Editing a nanobody against a BetR domain protein

The target was a BetR domain protein from Negativicutes, and the sequence used may be just one domain of it. The site was a mostly helical surface, with some adjoining loops, that mixed hydrophobic patches with polar and charged side chains. Every structure and binding outcome described here came from computation, and nothing was measured.

Target sequence: MFNKHKFKASIIAAGMNMEDVANFLGLNTSTLYRKINGSSDFTRIEIKKIQDLLNLDMCKIGEIFFT

Starting nanobody: EVQLLESGGGEVQPGGSLRLSCAASGFTGIFDRMSWYRQAPGKQREWVSTIKSDGKAFYAESVKGRFTISRDNAKNTLYLQMSSLRAEDTAVYYCAALDKSLVNYEDYDGYDPLYWGQGTLVTVKP

Here is the predicted structure of the unmutated complex.
């Protein structure tokens, strides 16, 4: 289960917004919106990229992507 | 007060190279993150690249492999080495730096935790 509130908080803490993250992943914003709302899944590669970008430890990854 | 000043913009032919610089003043310490953004005429400002204080760098897919971000913490200066420039790279390039004291992890519109420079124009001739 994806925790969109913790995801958004992590983006703000990095000084970024959703559009910036979409650009980093090579996605348009509508595609990223579908993933955060649960209409499609994040790939393992996308999760790894997000982890590196936002400096997330394994605890935070579990809280955002796997609850 | 914190000031960011970009330099190095100019006109260049397609396939050419430019190096942008951003000097930070008025800040004691090291910014956690420093970034480049750009804004083409009539478009929204877009993220280009970010570098953390430890040197880890991240790039938008549109510039990956062509641009290199770097920083000199001793000089408090940010750099962007741009190569293989294309017409779509034409924009005003902005330096930004994260002040962690301004960060609020609650989402509230209209608050920007970044300091911003005034921008430097890069024109890639058609």
């Amino acid at each position: 289960m994806f925790n969109k509130h913790k995801f958004k908080a992590s983006i703000i803490a990095a000084g970024m917004n959703m559009e910036d993250v979409a650009n980093f992943l090579g996605l348009n914003t509508s595609t990223l919106y579908r993933k955060i709302n649960g209409s499609s899944d994040f790939t393992r590669i996308e999760i790894k990229k997000i982890q590196d970008l936002l400096n997330l430890d394994m605890c935070k990854i579990g809280e955002i992507f796997f609850t | 007060e914190v000031q960011l000043l970009e330099s190095g913009g100019g006109e260049v032919q397609p396939g050419g190279s430019l190096r942008l610089s951003c000097a930070a003043s008025g800040f004691t310490g090291i910014f956690d993150r420093m970034s480049w953004y750009r804004q083409a005429p009539g478009k929204q400002r877009e993220w280009v690249s970010t570098i953390k204080s430890d040197g880890k760098a991240f790039y938008a897919e549109s510039v990956k492999g062509r641009f290199t971000i770097s920083r000199d913490n001793a000089k408090n200066t940010l750099y962007l080495q741009m190569s293989s420039l294309r017409a779509e790279d034409t924009a005003v390039y902005y330096c930004a730096a994260l002040d962690k004291s301004l960060v609020n992890y609650e989402d509230y519109d209209g608050y920007d935790p970044l300091y911003w420079g005034q921008g430097t124009l890069v024109t890639v001739k058609p």

Numbering runs sequentially along each chain and follows no antibody scheme. At the start, the binder's framework did much of the work. Its Trp47 lay against target Met16, Asp20, Asn23 and Phe24, its Tyr37 hydrogen-bonded to target Asp20, and its Glu61 formed a salt bridge with target Lys49. Arg33 in CDR1 and Lys52 and Phe58 in CDR2 covered the area around target Leu53. Each mutant was made from and compared with the working design, meaning the best one up to that point.

The first mutant was Arg33Tyr+Val103Ile. Binder Arg33 had rested on target Ala14 and hydrogen-bonded to the backbone of target Leu53, while Val103 in CDR3 only grazed target Ile12 and Ala13. In the prediction, this mutant seemed to bind less strongly than the working design. Tyr33 kept the arginine's contacts, Ile103 settled against target Ala13, and binder Lys52 and Tyr108 gained contacts with target Leu53 and Lys8, respectively. None of that explained the decline.

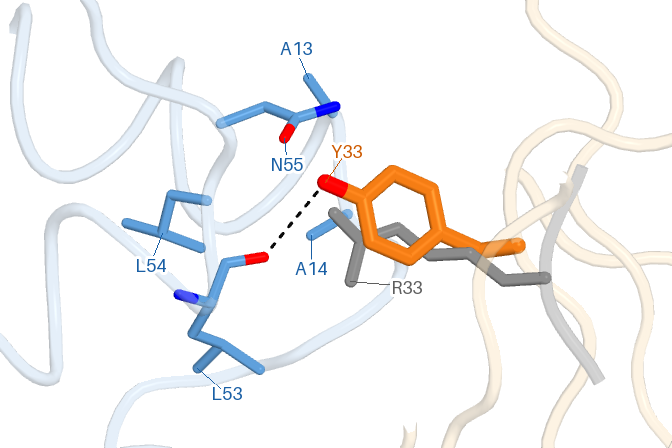
Arg33Tyr near target Ala14, Leu53 and Asn55, with the old side chain in gray, the new one in orange and target residues in blue. Throughout, dashed lines are the polar contacts of just the one model drawn; the text goes by what most predictions agree on, which may be fewer bonds.

Leu98Thr changed a CDR3 leucine that lightly brushed target Ala13, Ala14 and Gly15. Binding was expected to be on par with the working design, and the edit was not kept. Thr98 made no steady contact and the binder shifted, its Tyr37 trading a hydrogen bond to target Asp20 for one to the backbone of target Gly15. Gains and losses across the interface may have cancelled out.

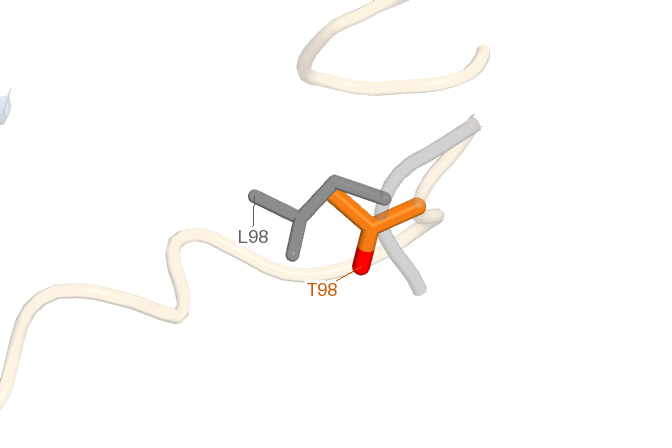
Leu98Thr, with the old binder laid onto the new pose and no target residue near enough to draw.

Arg33Phe put a plain aromatic ring where the arginine had met target Ala14 and the Leu53 backbone. Computationally, this binder compared unfavorably with the working design. Phe33 lost those contacts and leaned on target Asn55 instead, and the salt bridge from binder Glu61 disappeared. A phenylalanine side chain cannot donate a hydrogen bond, which may have been part of the cost.

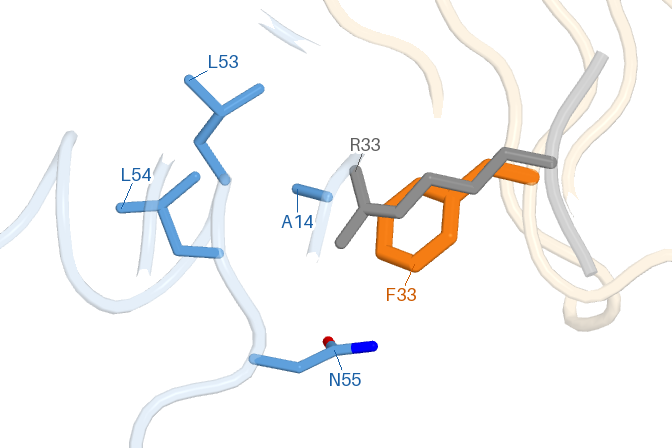
Arg33Phe beside target Ala14, Leu53, Leu54 and Asn55.

Pro113Ser+Leu114Tyr altered neighboring residues late in CDR3, both in faint contact with target Gly15. The predicted affinity roughly equalled that of the working design, which stayed as it was. Ser113 had no lasting contact, Tyr114 lay against target Gly15, and binder Tyr111 picked up a hydrogen bond to target Asn17. The extra contact apparently bought little, or was offset by losing the rigid proline.

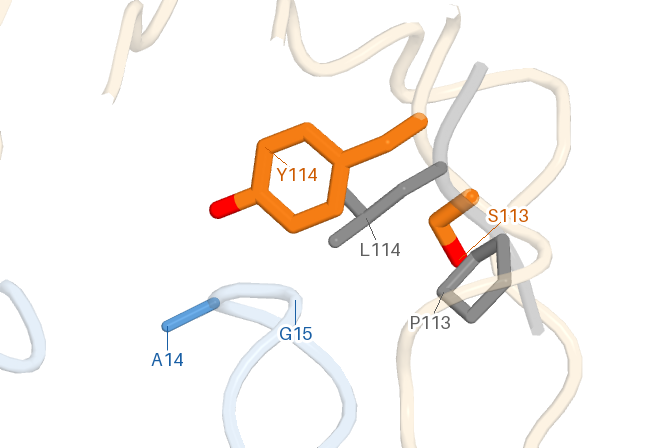
Pro113Ser+Leu114Tyr with target Ala14 and Gly15.

Arg33Tyr+Lys52Thr replaced both the arginine that reached target Ala14 and Leu53 and the CDR2 lysine that hydrogen-bonded to target Asn55. As modelled, it appeared to bind more weakly than the working design. The binder could not be placed reliably, so there were no new contacts to interpret. Removing two long, positive side chains near target Asp52 might have hurt, but that was only a guess.

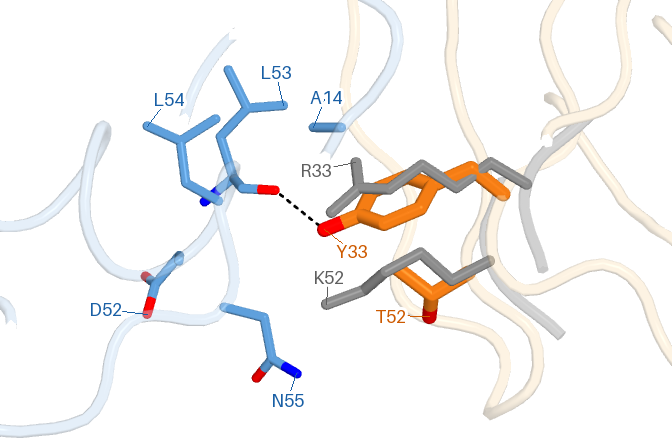
Arg33Tyr+Lys52Thr with target Ala14, Asp52, Leu53 and Asn55.

Arg33Tyr was also tried alone, at the same spot against target Ala14 and the Leu53 backbone. It was predicted to show weaker binding than the working design. The tyrosine reproduced the arginine's contacts, while binder Tyr37 and Leu114 gained contact with target Gly15 and binder Glu61 lost its salt bridge. This edit was therefore enough to cause a decline, suggesting that arginine's charge or flexibility mattered beyond the hydrogen bond.

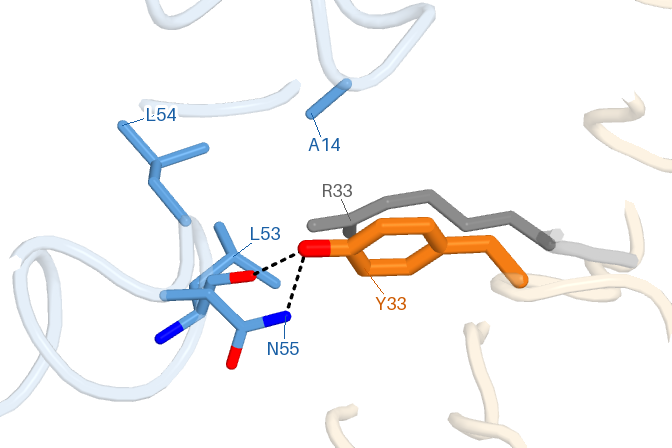
Arg33Tyr alongside target Ala14, Leu53, Leu54 and Asn55.

Phe58Arg changed the CDR2 ring that sat against target Phe24, Asp52 and Leu53. In the computation, this binder fared far worse than the working design, and no trustworthy pose emerged. Although arginine could in principle pair with target Asp52, the phenylalanine had covered a largely hydrophobic patch, where burying a charge would probably be costly.

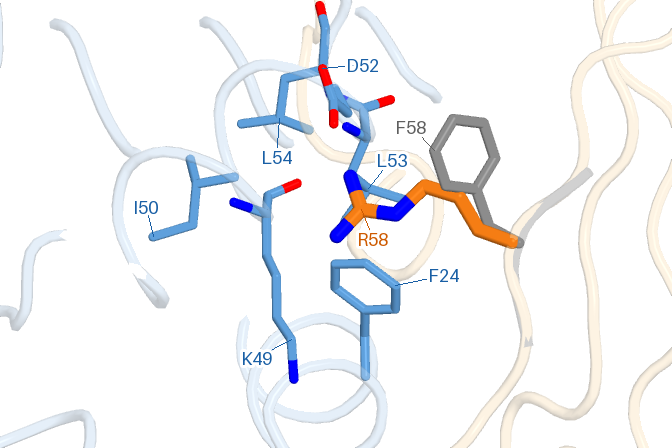
Phe58Arg laid onto the earlier design's pose, among target Phe24, Lys49, Asp52 and Leu53.

Arg33Leu put a shorter, nonpolar side chain in place of the arginine spanning target Ala14 and Leu53. Its computed affinity trailed that of the working design. Leu33 only skimmed target Leu53, Leu54 and Asn55, and the binder moved, its Tyr37 leaving target Asp20 for the backbone of Ala14 and Gly15. Leucine likely lacked the reach and charge that helped hold the original arrangement.

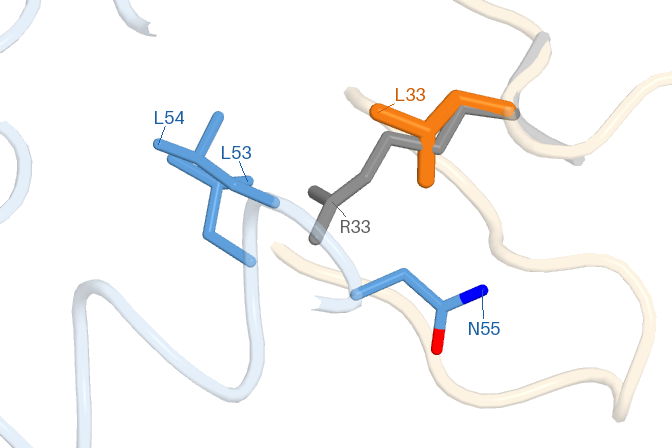
Arg33Leu near target Leu53, Leu54 and Asn55, with the old binder laid onto the new pose.

Arg33Tyr+Tyr105Thr edited the arginine on target Ala14 and Leu53 together with a CDR3 tyrosine that just reached target Ala9. In the model, it seemed to bind less strongly than the working design. Its placement on the target was uncertain. Since Arg33Tyr had been unfavorable alone, the decline could not be pinned on Thr105.

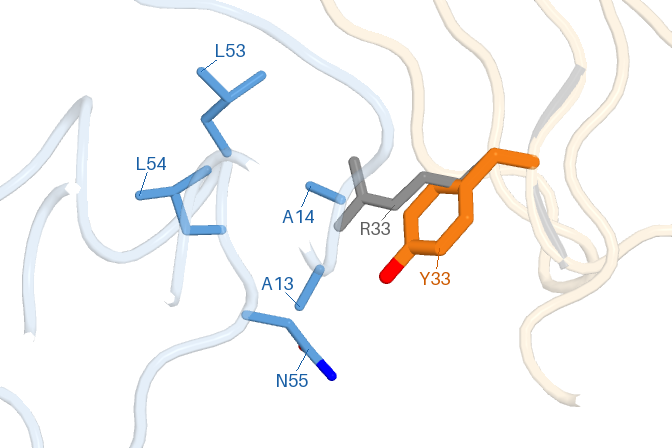
Arg33Tyr laid onto the earlier design's pose, near target Ala13, Ala14, Leu53 and Asn55.

Leu102Arg changed a CDR3 residue that had no steady contact with the target. This mutant was expected to bind more strongly than the working design, and it took over that role. Arg102 made no steady contact either, and the salt bridge between binder Glu61 and target Lys49 was lost, so the contacts did not account for the gain. An effect on loop shape or overall charge was possible.

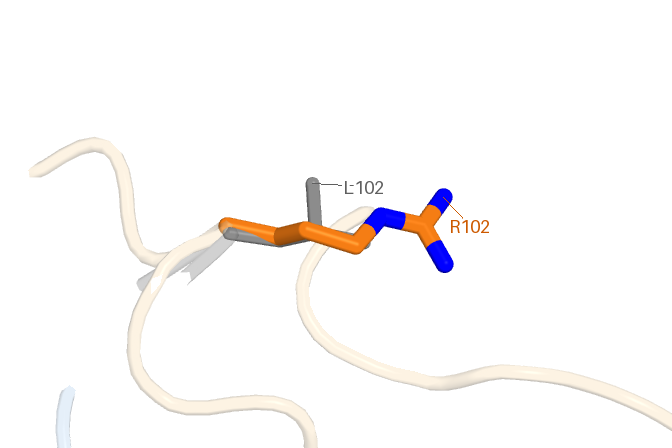
Leu102Arg, with no target residue close enough to be drawn.

Asp107Ser+Tyr111Arg was made on top of Leu102Arg. In CDR3, Asp107 had no stable contact, while Tyr111 lay against target Asn17 and hydrogen-bonded to it. Computationally, the mutant compared favorably with the working design, and both edits were carried forward. Arg111 stayed against target Asn17 and formed a salt bridge with target Asp20, while Ser107 grazed target Ile12. Binder Leu98 and Val103 closed onto target Gly15 and Ile12, respectively, and binder Asp109 hydrogen-bonded to target Asn17. A less acidic loop plausibly suited the surface around target Glu19 and Asp20, though neither edit was tested alone.

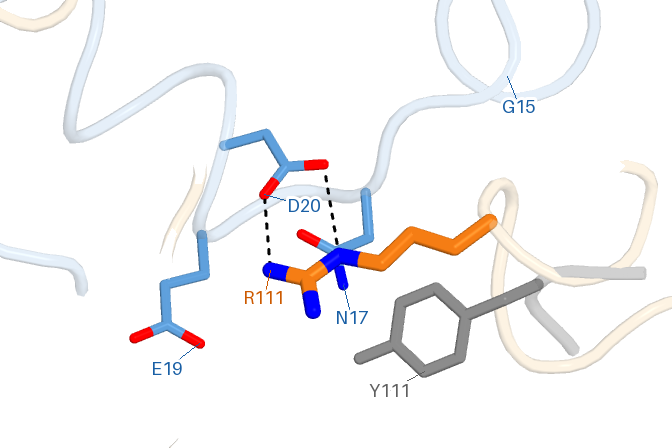
Tyr111Arg with target Gly15, Asn17, Glu19 and Asp20.

Leu98Phe+Ser101Ala enlarged the CDR3 leucine, by now seated on target Ala14 and Gly15, and changed a serine with no steady contact. The predicted affinity fell far below that of the working design. No dependable pose was found, so crowding by the larger ring could only be suspected.

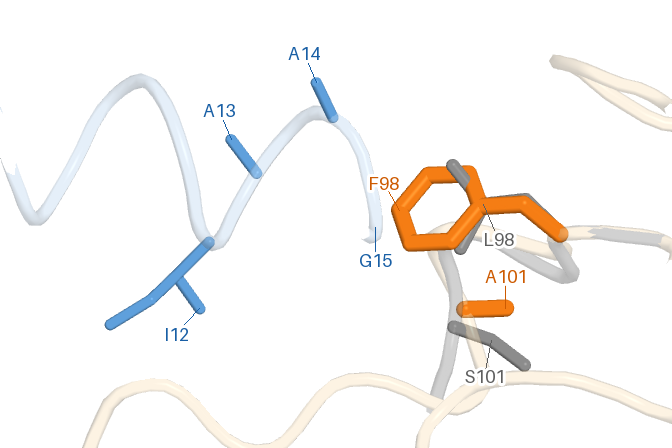
Leu98Phe+Ser101Ala laid onto the earlier design's pose, by target Ile12, Ala13, Ala14 and Gly15.

Leu98Phe+Leu114Gly combined the same change over target Ala14 and Gly15 with removal of a side chain that brushed Gly15. As computed, it appeared to bind far less strongly than the working design. Again the binder had no reliable placement, and the shared Phe98 looked like the probable cause.

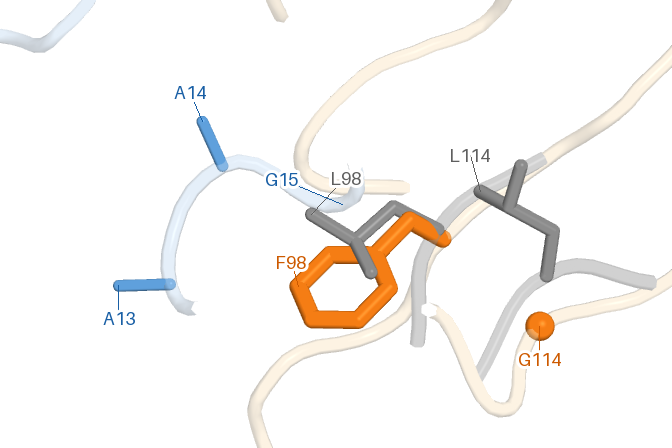
Leu98Phe+Leu114Gly laid onto the earlier design's pose, by target Ala13, Ala14 and Gly15.

Leu98Phe alone isolated the leucine on target Ala14 and Gly15. It was predicted to show much weaker binding than the working design. Phe98 still touched target Gly15, but the pose shifted, and binder Lys52 and Asp109 lost their respective hydrogen bonds to target Asn55 and Asn17. This edit sufficed for a large loss, probably because the close approach to the target's backbone left little room for a rigid ring.

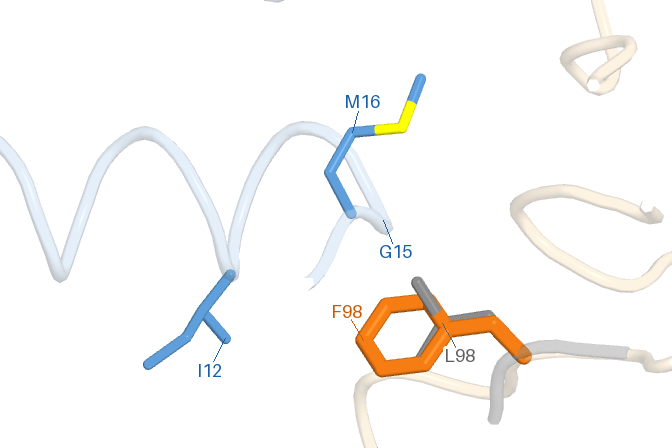
Leu98Phe near target Ile12, Gly15 and Met16, with the old binder laid onto the new pose.

Gly110Glu added a charged side chain to a CDR3 glycine in light contact with target Ile12, Gly15, Met16 and Asn17. In the calculation, this binder compared unfavorably with the working design. Glu110 lay against target Lys8, Ile12 and Asn17 and made a salt bridge with Lys8. However, binder Trp47, Leu98 and Val103 lost their packing against target Asn23, Gly15 and Ile12, respectively. The new side chain seemed to cost more in overall fit than it gained locally.

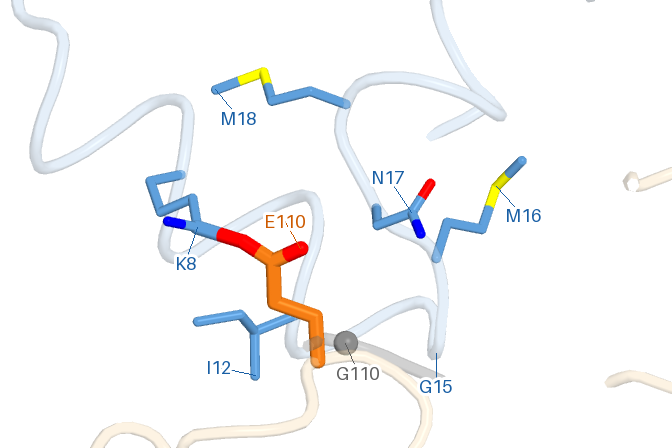
Gly110Glu among target Lys8, Ile12, Gly15, Met16 and Asn17.

Pro113Ser+Leu114Gly replaced a CDR3 proline that now had no steady contact and the leucine that skimmed target Gly15. Its modelled affinity exceeded that of the working design, and both edits were kept. Neither new residue held a contact, but binder Arg111 gained a backbone-to-backbone hydrogen bond with target Gly15, while binder Tyr105 came off target Ala9. Added flexibility may have let the loop settle closer. The neutral result for Pro113Ser+Leu114Tyr hinted at a role for the glycine, but it came from a different background, so the credit stayed with the pair.

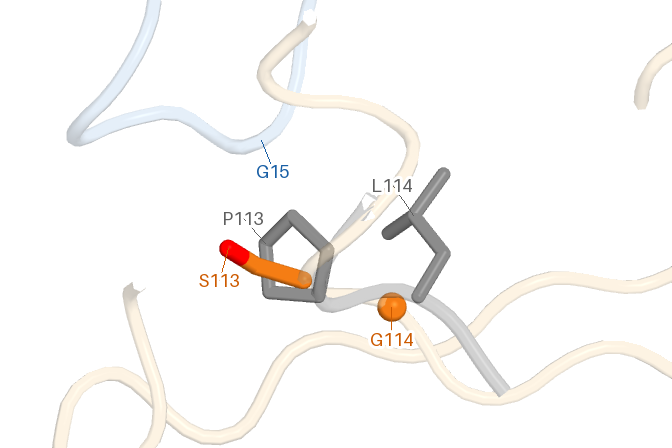
Pro113Ser+Leu114Gly next to target Gly15.

Tyr59Val shrank a CDR2 residue at the fringe of target Phe24. The predicted binding seemed about as strong as that of the working design, which was retained. Val59 made the same glancing contact, suggesting that this side chain contributed little.

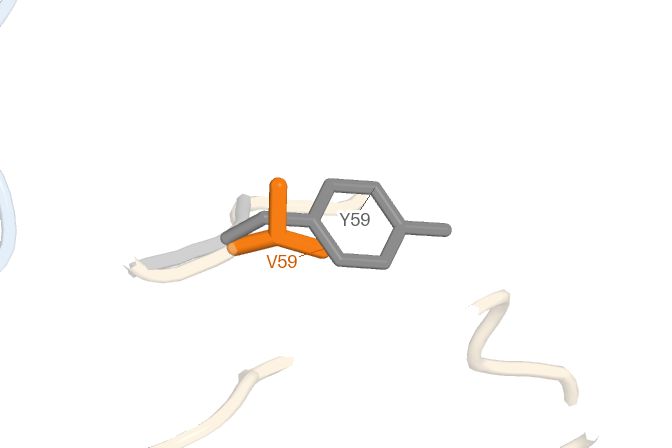
Tyr59Val, with no target residue near enough to show.

The best design overall carried Leu102Arg+Asp107Ser+Tyr111Arg+Pro113Ser+Leu114Gly, all in CDR3, and was predicted to bind far better than the starting nanobody.

Final sequence: EVQLLESGGGEVQPGGSLRLSCAASGFTGIFDRMSWYRQAPGKQREWVSTIKSDGKAFYAESVKGRFTISRDNAKNTLYLQMSSLRAEDTAVYYCAALDKSRVNYESYDGRDSGYWGQGTLVTVKP

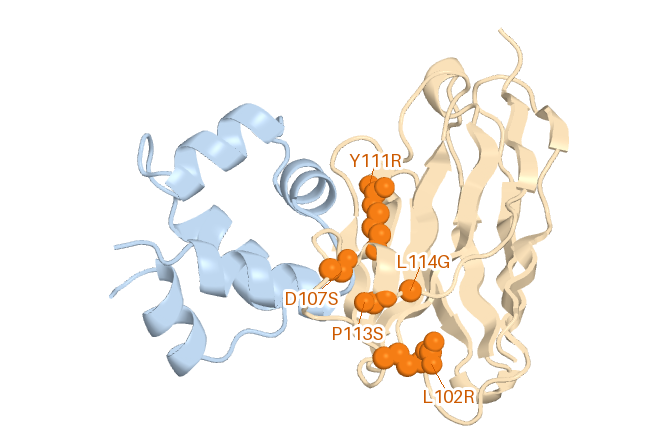
The whole final complex, with the target in pale blue, the binder in pale orange and the side chains that differ from the start as orange spheres.

For this target, the predictions favored an aromatic core, with binder Trp47 and Phe58 covering target Met16, Phe24 and Leu53. Around it, binder Tyr37, Lys52 and Glu61 made polar contacts with target Asp20, Asn55 and Lys49, respectively. Of these positions only 58 was edited alone, and the Glu61 salt bridge came and went without tracking the outcome. Binder position 33 favored arginine, reaching target Ala14 and the Leu53 backbone, over tyrosine, phenylalanine or leucine.

In CDR3, the predictions favored a less acidic loop lying close along target Ile12 to Asp20. That loop had leucine at 98, glycine at 110, arginine at 102, Ser107 together with an Arg111 facing target Asp20, and small residues at 113 and 114 as a pair. The changes to avoid were above all arginine at 58 and phenylalanine at 98, followed by glutamate at 110, where a new salt bridge came at the expense of the surrounding fit.